Target, the KEOPS complex Pcc1-like subunit from a Thermoproteota archaeon: MEVTLSITIRIEGERSLIERIRNALLPDFISTILDDNVEIRGRKAVWKINLAAETISRLRAITNSMLRAISLALEIENILEGMEKDLNNKLNK

Starting binder, a nanobody numbered sequentially along its chain: QVQLQESGGGLVQAGGSLRLSCAASGSGATLGTMGWYRQAPGKLRELVAAILTSGYTYYADSVKGRFTISRDNAKNTVYLQMNSLKAEDTAVYYCNAKVTISDINYNYWGQGTQVTVSS

A model of the two together, with the target as the first chain:
């Protein structure tokens, strides 16, 4: 048995976006997650992730890694959305 | 305090099946993520499968399609159904649980159960 420190990250956004980000990130962080929860609020969702580590230094490192992964996922989503709009414009005239 | 009790290990022929169980007992505990790790002689312990309370499941690539993790939250028990077993699956399998007791977070391990797959 090991006592751990924890932090909760709460991310709110468009429902399908939140689900896509969660599915992309969970595999990389599964061993450090105490639990997570997704609450659906109509067209929005709130994803709460509880991360755990044995030391504050390790908790900070894991948290920073998660935040960078979220940031990258959001950048990719913005790029893909822009490409989809460009394609739709070309098709629709 | 929480105790994890594994069962279901043993000797099985390649291609056979086993079902591991891990029951968590203890008052005042809230269970989070549960999972199975394994360790073969001379190797590091590796994550095999995990399941969140939400039902999200993770599998190592080496076991995808052959192993299935599930949990019964009413019984505080996690299961690992192991099908199409291979010699490479031979290891001690450990149950792991993230646990919260009185707002303090703990990481608990079972004692391990031996799985031996013969050719």
């Amino acid at each position: 048995m090991e006592v751990t420190l924890s932090i909760t990250i709460r991310i709110e956004g468009e429902r399908s976006l939140i689900e896509r980000i969660r599915n992309a990130l969970l595999p990389d962080f599964i061993s450090t997650i105490l639990d997570d929860n997704v609450e659906i609020r109509g067209r929005k969702a709130v994803w709460k992730i509880n991360l755990a580590a044995e030391t504050i230094s390790r908790l900070r490192a894991i948290t920073n890694s998660m935040l960078r992964a979220i940031s990258l996922a959001l950048e990719i989503e913005n790029i893909l959305e822009g490409m989809e709009k460009d394609l739709n414009n070309k098709l629709n005239k | 305090q929480v105790q994890l009790q594994e069962s279901g290990g043993g000797l099985v022929q390649a291609g056979g099946s086993l079902r591991l169980s891990c029951a968590a007992s203890g008052s005042g505990a809230t269970l989070g993520t549960m999972g199975w790790y394994r360790q073969a002689p001379g190797k590091l312990r590796e994550l095999v499968a995990a399941i969140l309370t939400s039902g999200y499941t993770y599998y190592a690539d080496s076991v995808k399609g052959r192993f299935t993790i599930s949990r019964d939250n009413a019984k505080n028990t996690v299961y690992l159904q192991m099908n199409s077993l291979k010699a490479e699956d031979t290891a001690v399998y450990y149950c792991n649980a993230k646990v919260t007791i009185s707002d303090i977070n703990y990481n608990y391990w079972g004692q391990g159960t031996q799985v031996t797959v013969s050719s």

All structures and binding outcomes here are computed predictions, and none comes from an experiment.

## Variant 1: binder Thr53

What happens when p.Thr53Arg puts a long, positive side chain in CDR2?

Prediction: The modelled interface improves, and this variant becomes the incumbent, the design that further swaps build on. Threonine hydrogen-bonds to target Asp35, whereas arginine packs against it, plausibly helped by their opposite charges. Binder Lys98 also gains packing against target Thr32 and Ile33.

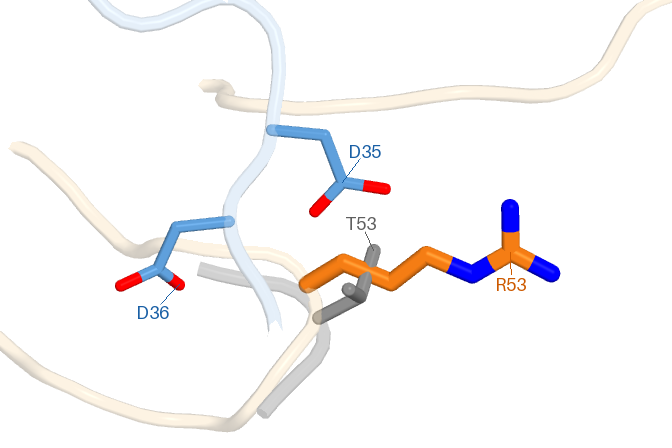
The p.Thr53Arg swap, with the old side chain gray, the new one orange, and target Asp35 and Asp36 blue. Each close-up shows one of several predicted models, with close polar atoms joined by dashes; only those that persist from model to model count as bonds in the text.

## Variant 2: binder Tyr106

How does p.Tyr106Val fare in CDR3?

Prediction: Predicted affinity is far lower, so tyrosine stays. Its ring rests against target Met1 and Val3, while valine meets Met1 and Glu2. A small, branched side chain probably covers this end of the target less well than a ring.

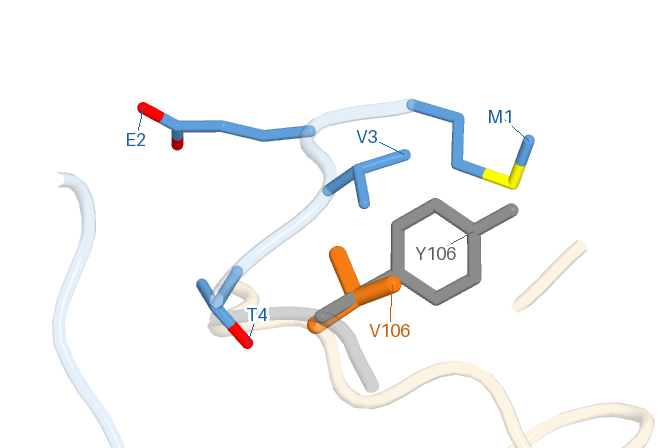
The p.Tyr106Val swap beside target Met1 through Thr4.

## Variant 3: binder Lys98 and Tyr108

What follows from pairing p.Lys98Ile with p.Tyr108Trp in CDR3?

Prediction: The calculation strongly disfavors the pair, and both are dropped. In the incumbent, Lys98 hydrogen-bonds to the target's Ser31 backbone and lies against Thr32, Ile33 and Leu34, while binder Tyr108 touches target Met1. The variant cannot be placed reliably, so its contacts are unknown, and neither swap can be blamed alone.

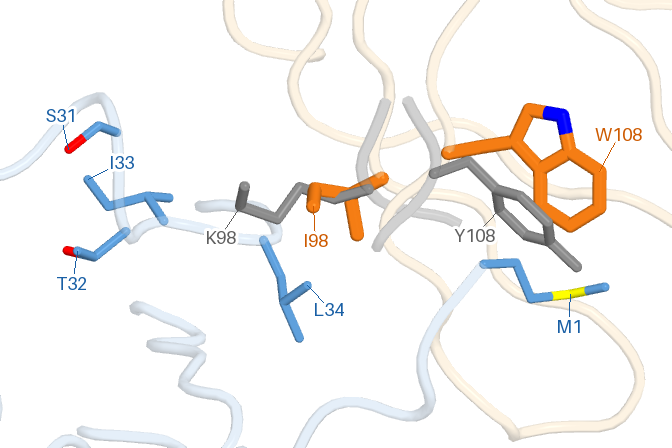
The p.Lys98Ile and p.Tyr108Trp swaps with target Met1 and Ser31 through Leu34.

## Variant 4: binder Gly32

What does adding a side chain to CDR1 with p.Gly32Leu do?

Prediction: It is expected to help, and joins the incumbent. Glycine only grazes target Leu34, but leucine packs against Leu34 and Asp35, probably filling empty space. Binder Ser54 gains a hydrogen bond to target Asp36, although binder Lys98 loses its packing with target Thr32, and binder Asn105 a backbone hydrogen bond to target Thr4.

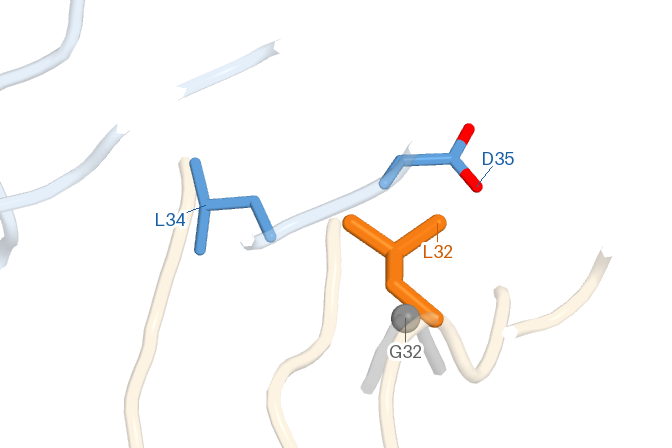
The p.Gly32Leu swap beside target Leu34 and Asp35.

## Variant 5: binder Ser54

Does the extra methyl group of p.Ser54Thr matter in CDR2?

Prediction: Predicted affinity is about the same, and serine stays. Both residues hydrogen-bond to target Arg22 and Asp36, consistent with their shared hydroxyl. Binder Leu52 loses contact with target Ile33 at no evident cost.

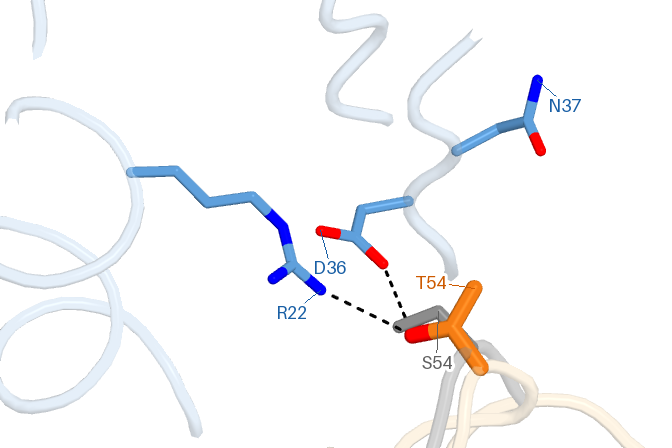
The p.Ser54Thr swap with target Arg22, Asp36 and Asn37.

## Variant 6: binder Tyr106 and Asn107

How does CDR3 respond to p.Tyr106Phe plus p.Asn107Ala?

Prediction: The calculation has no clear preference, so the incumbent stands. Phenylalanine contacts target Met1 and Glu2 instead of Met1 and Val3. The backbone hydrogen bond from binder position 107 moves from target Glu2 to Met1. Keeping a ring and a backbone pairing may be enough here.

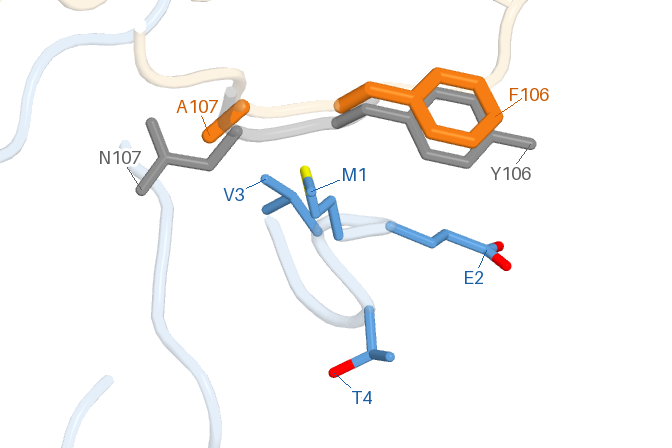
The p.Tyr106Phe and p.Asn107Ala swaps beside target Met1 through Thr4.

## Variant 7: binder Thr100

What comes of lengthening a CDR3 side chain with p.Thr100Arg?

Prediction: Modelled binding hardly changes, and the swap is set aside. Threonine has no stable target contact, while arginine hydrogen-bonds to target Asn50. That contact may only repay the cost of restraining a flexible side chain.

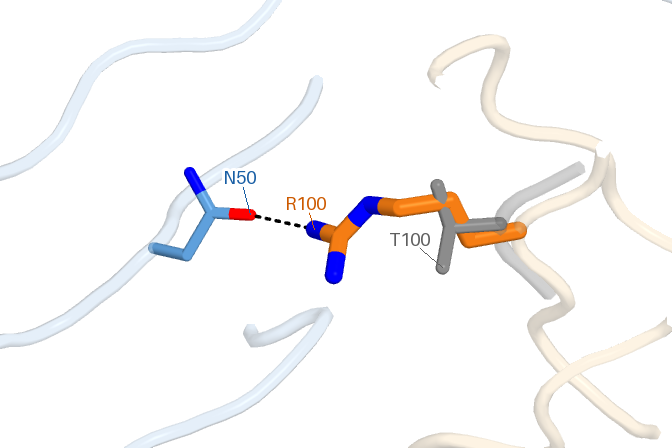
The p.Thr100Arg swap with target Asn50.

## Variant 8: binder Ile104 and Tyr106

What if CDR3 combines p.Ile104Arg with p.Tyr106Phe?

Prediction: Predicted affinity is higher, and both swaps enter the incumbent. Isoleucine merely brushes target Val3, whereas arginine forms a salt bridge with target Glu2. Phenylalanine again trades target Val3 for Glu2 while keeping Met1. Binder Asn105 and Asn107 gain backbone pairing with target Val3 and Met1 respectively, and binder Leu52 loses contact with target Ile33. The salt bridge is a plausible contributor, but the arginine is not tested alone.

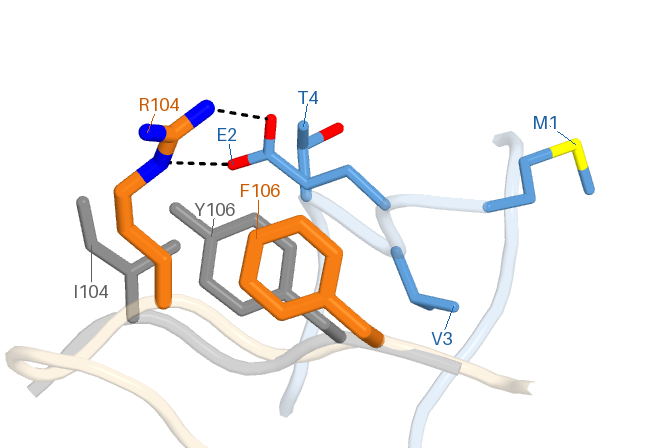
The p.Ile104Arg and p.Tyr106Phe swaps beside target Met1 through Thr4.

## Variant 9: binder Thr100

How does p.Thr100Arg behave in this new incumbent?

Prediction: It is again expected to make little difference, so threonine remains. Arginine only skims target Asp35 and Asn50, apparently adding little over a threonine with no lasting contact.

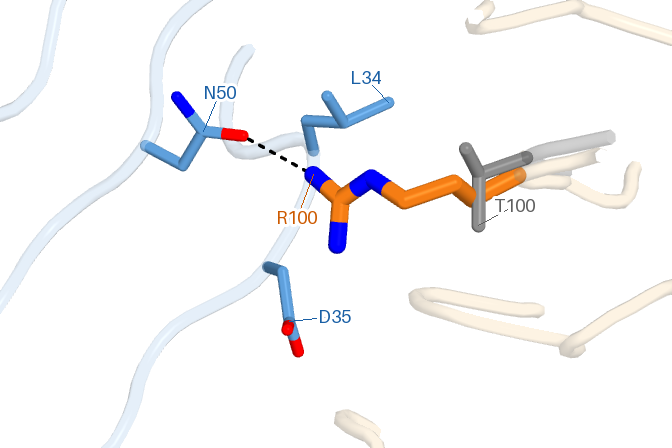
The p.Thr100Arg swap with target Leu34, Asp35 and Asn50.

## Variant 10: binder Tyr56

What is the effect of p.Tyr56Leu in CDR2?

Prediction: The modelled interface deteriorates sharply, and tyrosine is kept. Its ring spans Leu26 and Ile30 on a target helix, but leucine reaches only Leu26. Binder Thr33 loses its hydrogen bond to the target Ile33 backbone, binder Ser54 its bond to target Asp36, and binder Leu52 its packing against target Leu26. The ring may therefore help seat the surrounding loops.

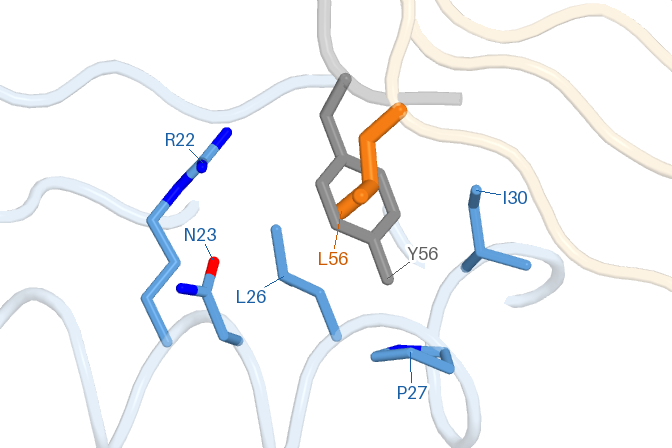
The p.Tyr56Leu swap with target Arg22, Asn23, Leu26, Pro27 and Ile30.

## Variant 11: binder Ser54

What does p.Ser54Thr do now that CDR3 has changed?

Prediction: Computed affinity stays roughly level, and the swap is not kept. The hydrogen bonds to target Arg22 and Asp36 persist. Binder Arg53 adds one to the target Asp36 backbone without evident benefit.

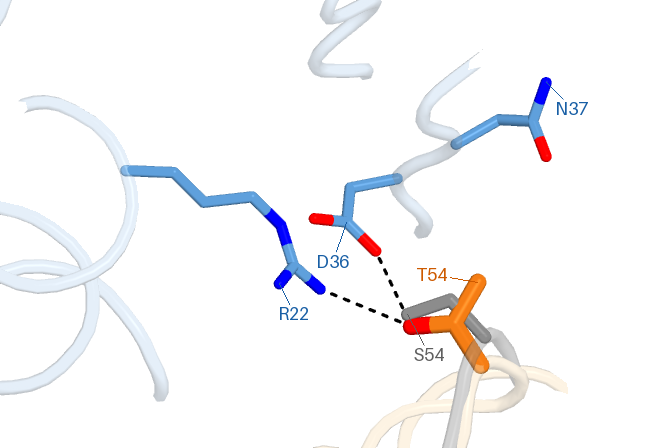
The p.Ser54Thr swap beside target Arg22, Asp36 and Asn37.

## Variant 12: binder Ser54 and Asn107

How do p.Ser54Thr and p.Asn107Ala fare together?

Prediction: The pair is neither favored nor disfavored by the calculation, leaving the incumbent in place. Threonine keeps serine's hydrogen bonds and also packs against target Asp36. Alanine keeps the backbone bond to target Met1, which needs no side-chain atoms. Binder Arg53 gains a bond to the target Asp36 backbone, while binder Lys98 loses contact with target Ile33.

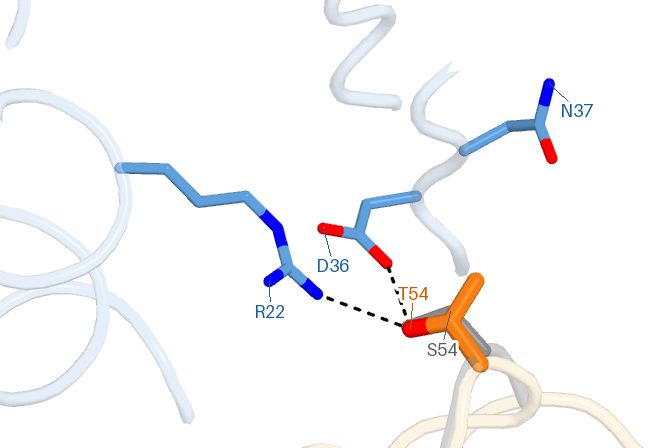
The p.Ser54Thr swap near target Arg22, Asp36 and Asn37.

## Variant 13: binder Asn107

What happens when p.Asn107Asp introduces a negative charge?

Prediction: Predicted affinity barely moves, and asparagine stays. Either residue pairs its backbone with that of target Met1, again suggesting that the side chain matters little.

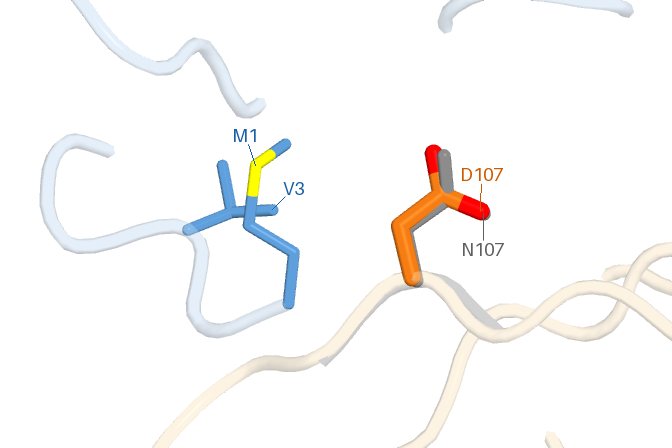
The p.Asn107Asp swap with target Met1 and Val3.

## Variant 14: binder Ile101

Does moving a side-chain branch with p.Ile101Leu affect binding?

Prediction: The computed outcome is essentially unchanged, so isoleucine remains. Neither residue holds a steady contact with the target from this CDR3 position.

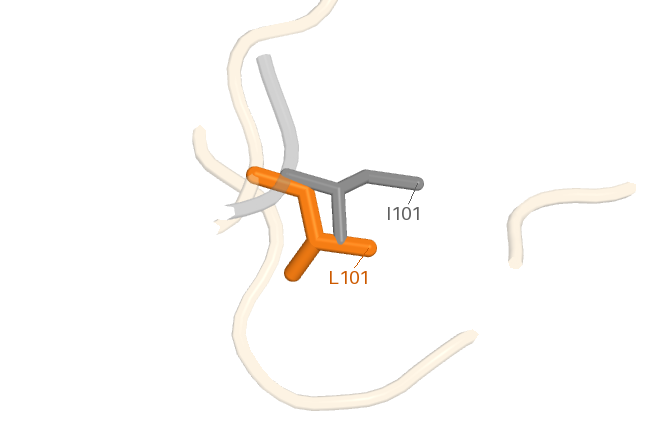
The p.Ile101Leu swap, with no target residue near enough to draw.

## Variant 15: binder Ser54 and Ser102

What results from p.Ser54Thr together with p.Ser102Arg?

Prediction: Modelled binding is much as before, and neither swap is adopted. At CDR3 position 102, neither serine nor arginine engages the target consistently. Threonine preserves the bonds to target Arg22 and Asp36, and binder Arg53 again bonds to the target Asp36 backbone.

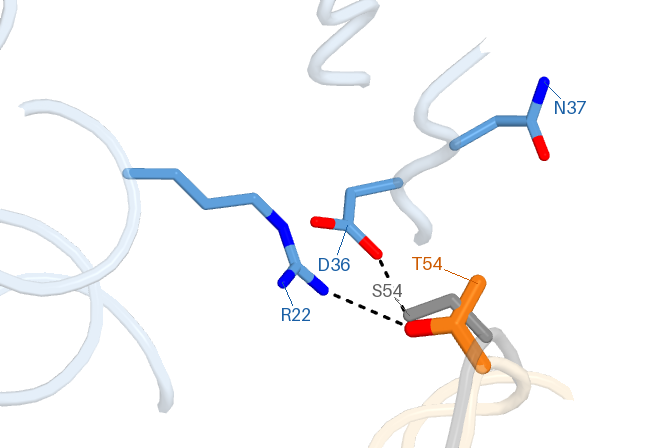
The p.Ser54Thr swap alongside target Arg22, Asp36 and Asn37.

## Variant 16: binder Tyr56

How does the flexible side chain of p.Tyr56Met suit the target helix?

Prediction: The swap is expected to hurt badly, and the incumbent stands. Like leucine, methionine touches target Leu26 but misses Ile30. Binder Thr33 and Ser54 again lose their hydrogen bonds to target Ile33 and Asp36 respectively. Hydrophobicity alone seems unable to replace tyrosine's broad ring.

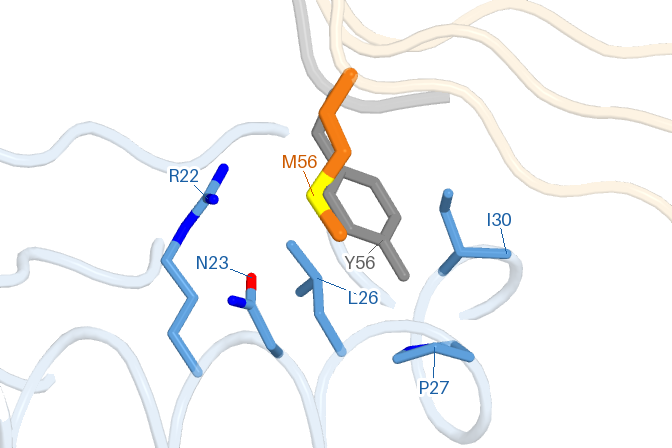
The p.Tyr56Met swap with target Arg22, Asn23, Leu26, Pro27 and Ile30.

## What the predictions favor

The best design carries p.Gly32Leu, p.Thr53Arg, p.Ile104Arg and p.Tyr106Phe, and its predicted affinity is far higher than the starting binder's.

Final binder: QVQLQESGGGLVQAGGSLRLSCAASGSGATLLTMGWYRQAPGKLRELVAAILRSGYTYYADSVKGRFTISRDNAKNTVYLQMNSLKAEDTAVYYCNAKVTISDRNFNYWGQGTQVTVSS

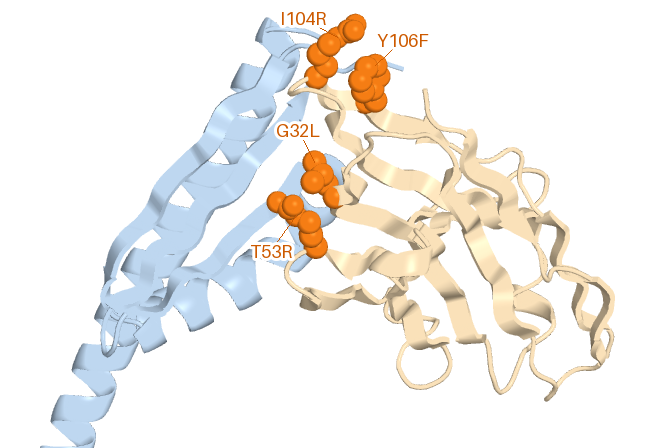
The final complex, with the target pale blue, the binder pale orange and the changed side chains as orange spheres.

Against the target's helical Leu26, Pro27 and Ile30, the predictions favor broad hydrophobic cover, supplied by binder Ala50, Leu52, Tyr56 and Tyr58. Along the target's Leu34 to Asp36 strand, they favor leucine for packing at binder position 32, arginine at 53, which finally forms a salt bridge with target Asp35, and a small hydroxyl side chain at 54. Binder Thr33 and Lys98 add hydrogen bonds to the target backbone.

At the target's N-terminus, the favored arrangement combines binder Arg104, opposite target Glu2, with an aromatic ring at binder position 106 and backbone pairing through 105 and 107.

The calculations argue against leucine or methionine at binder position 56, valine at 106, and Ile98 combined with Trp108. They show little to gain from the swaps tried at 100, 101, 102 and 107.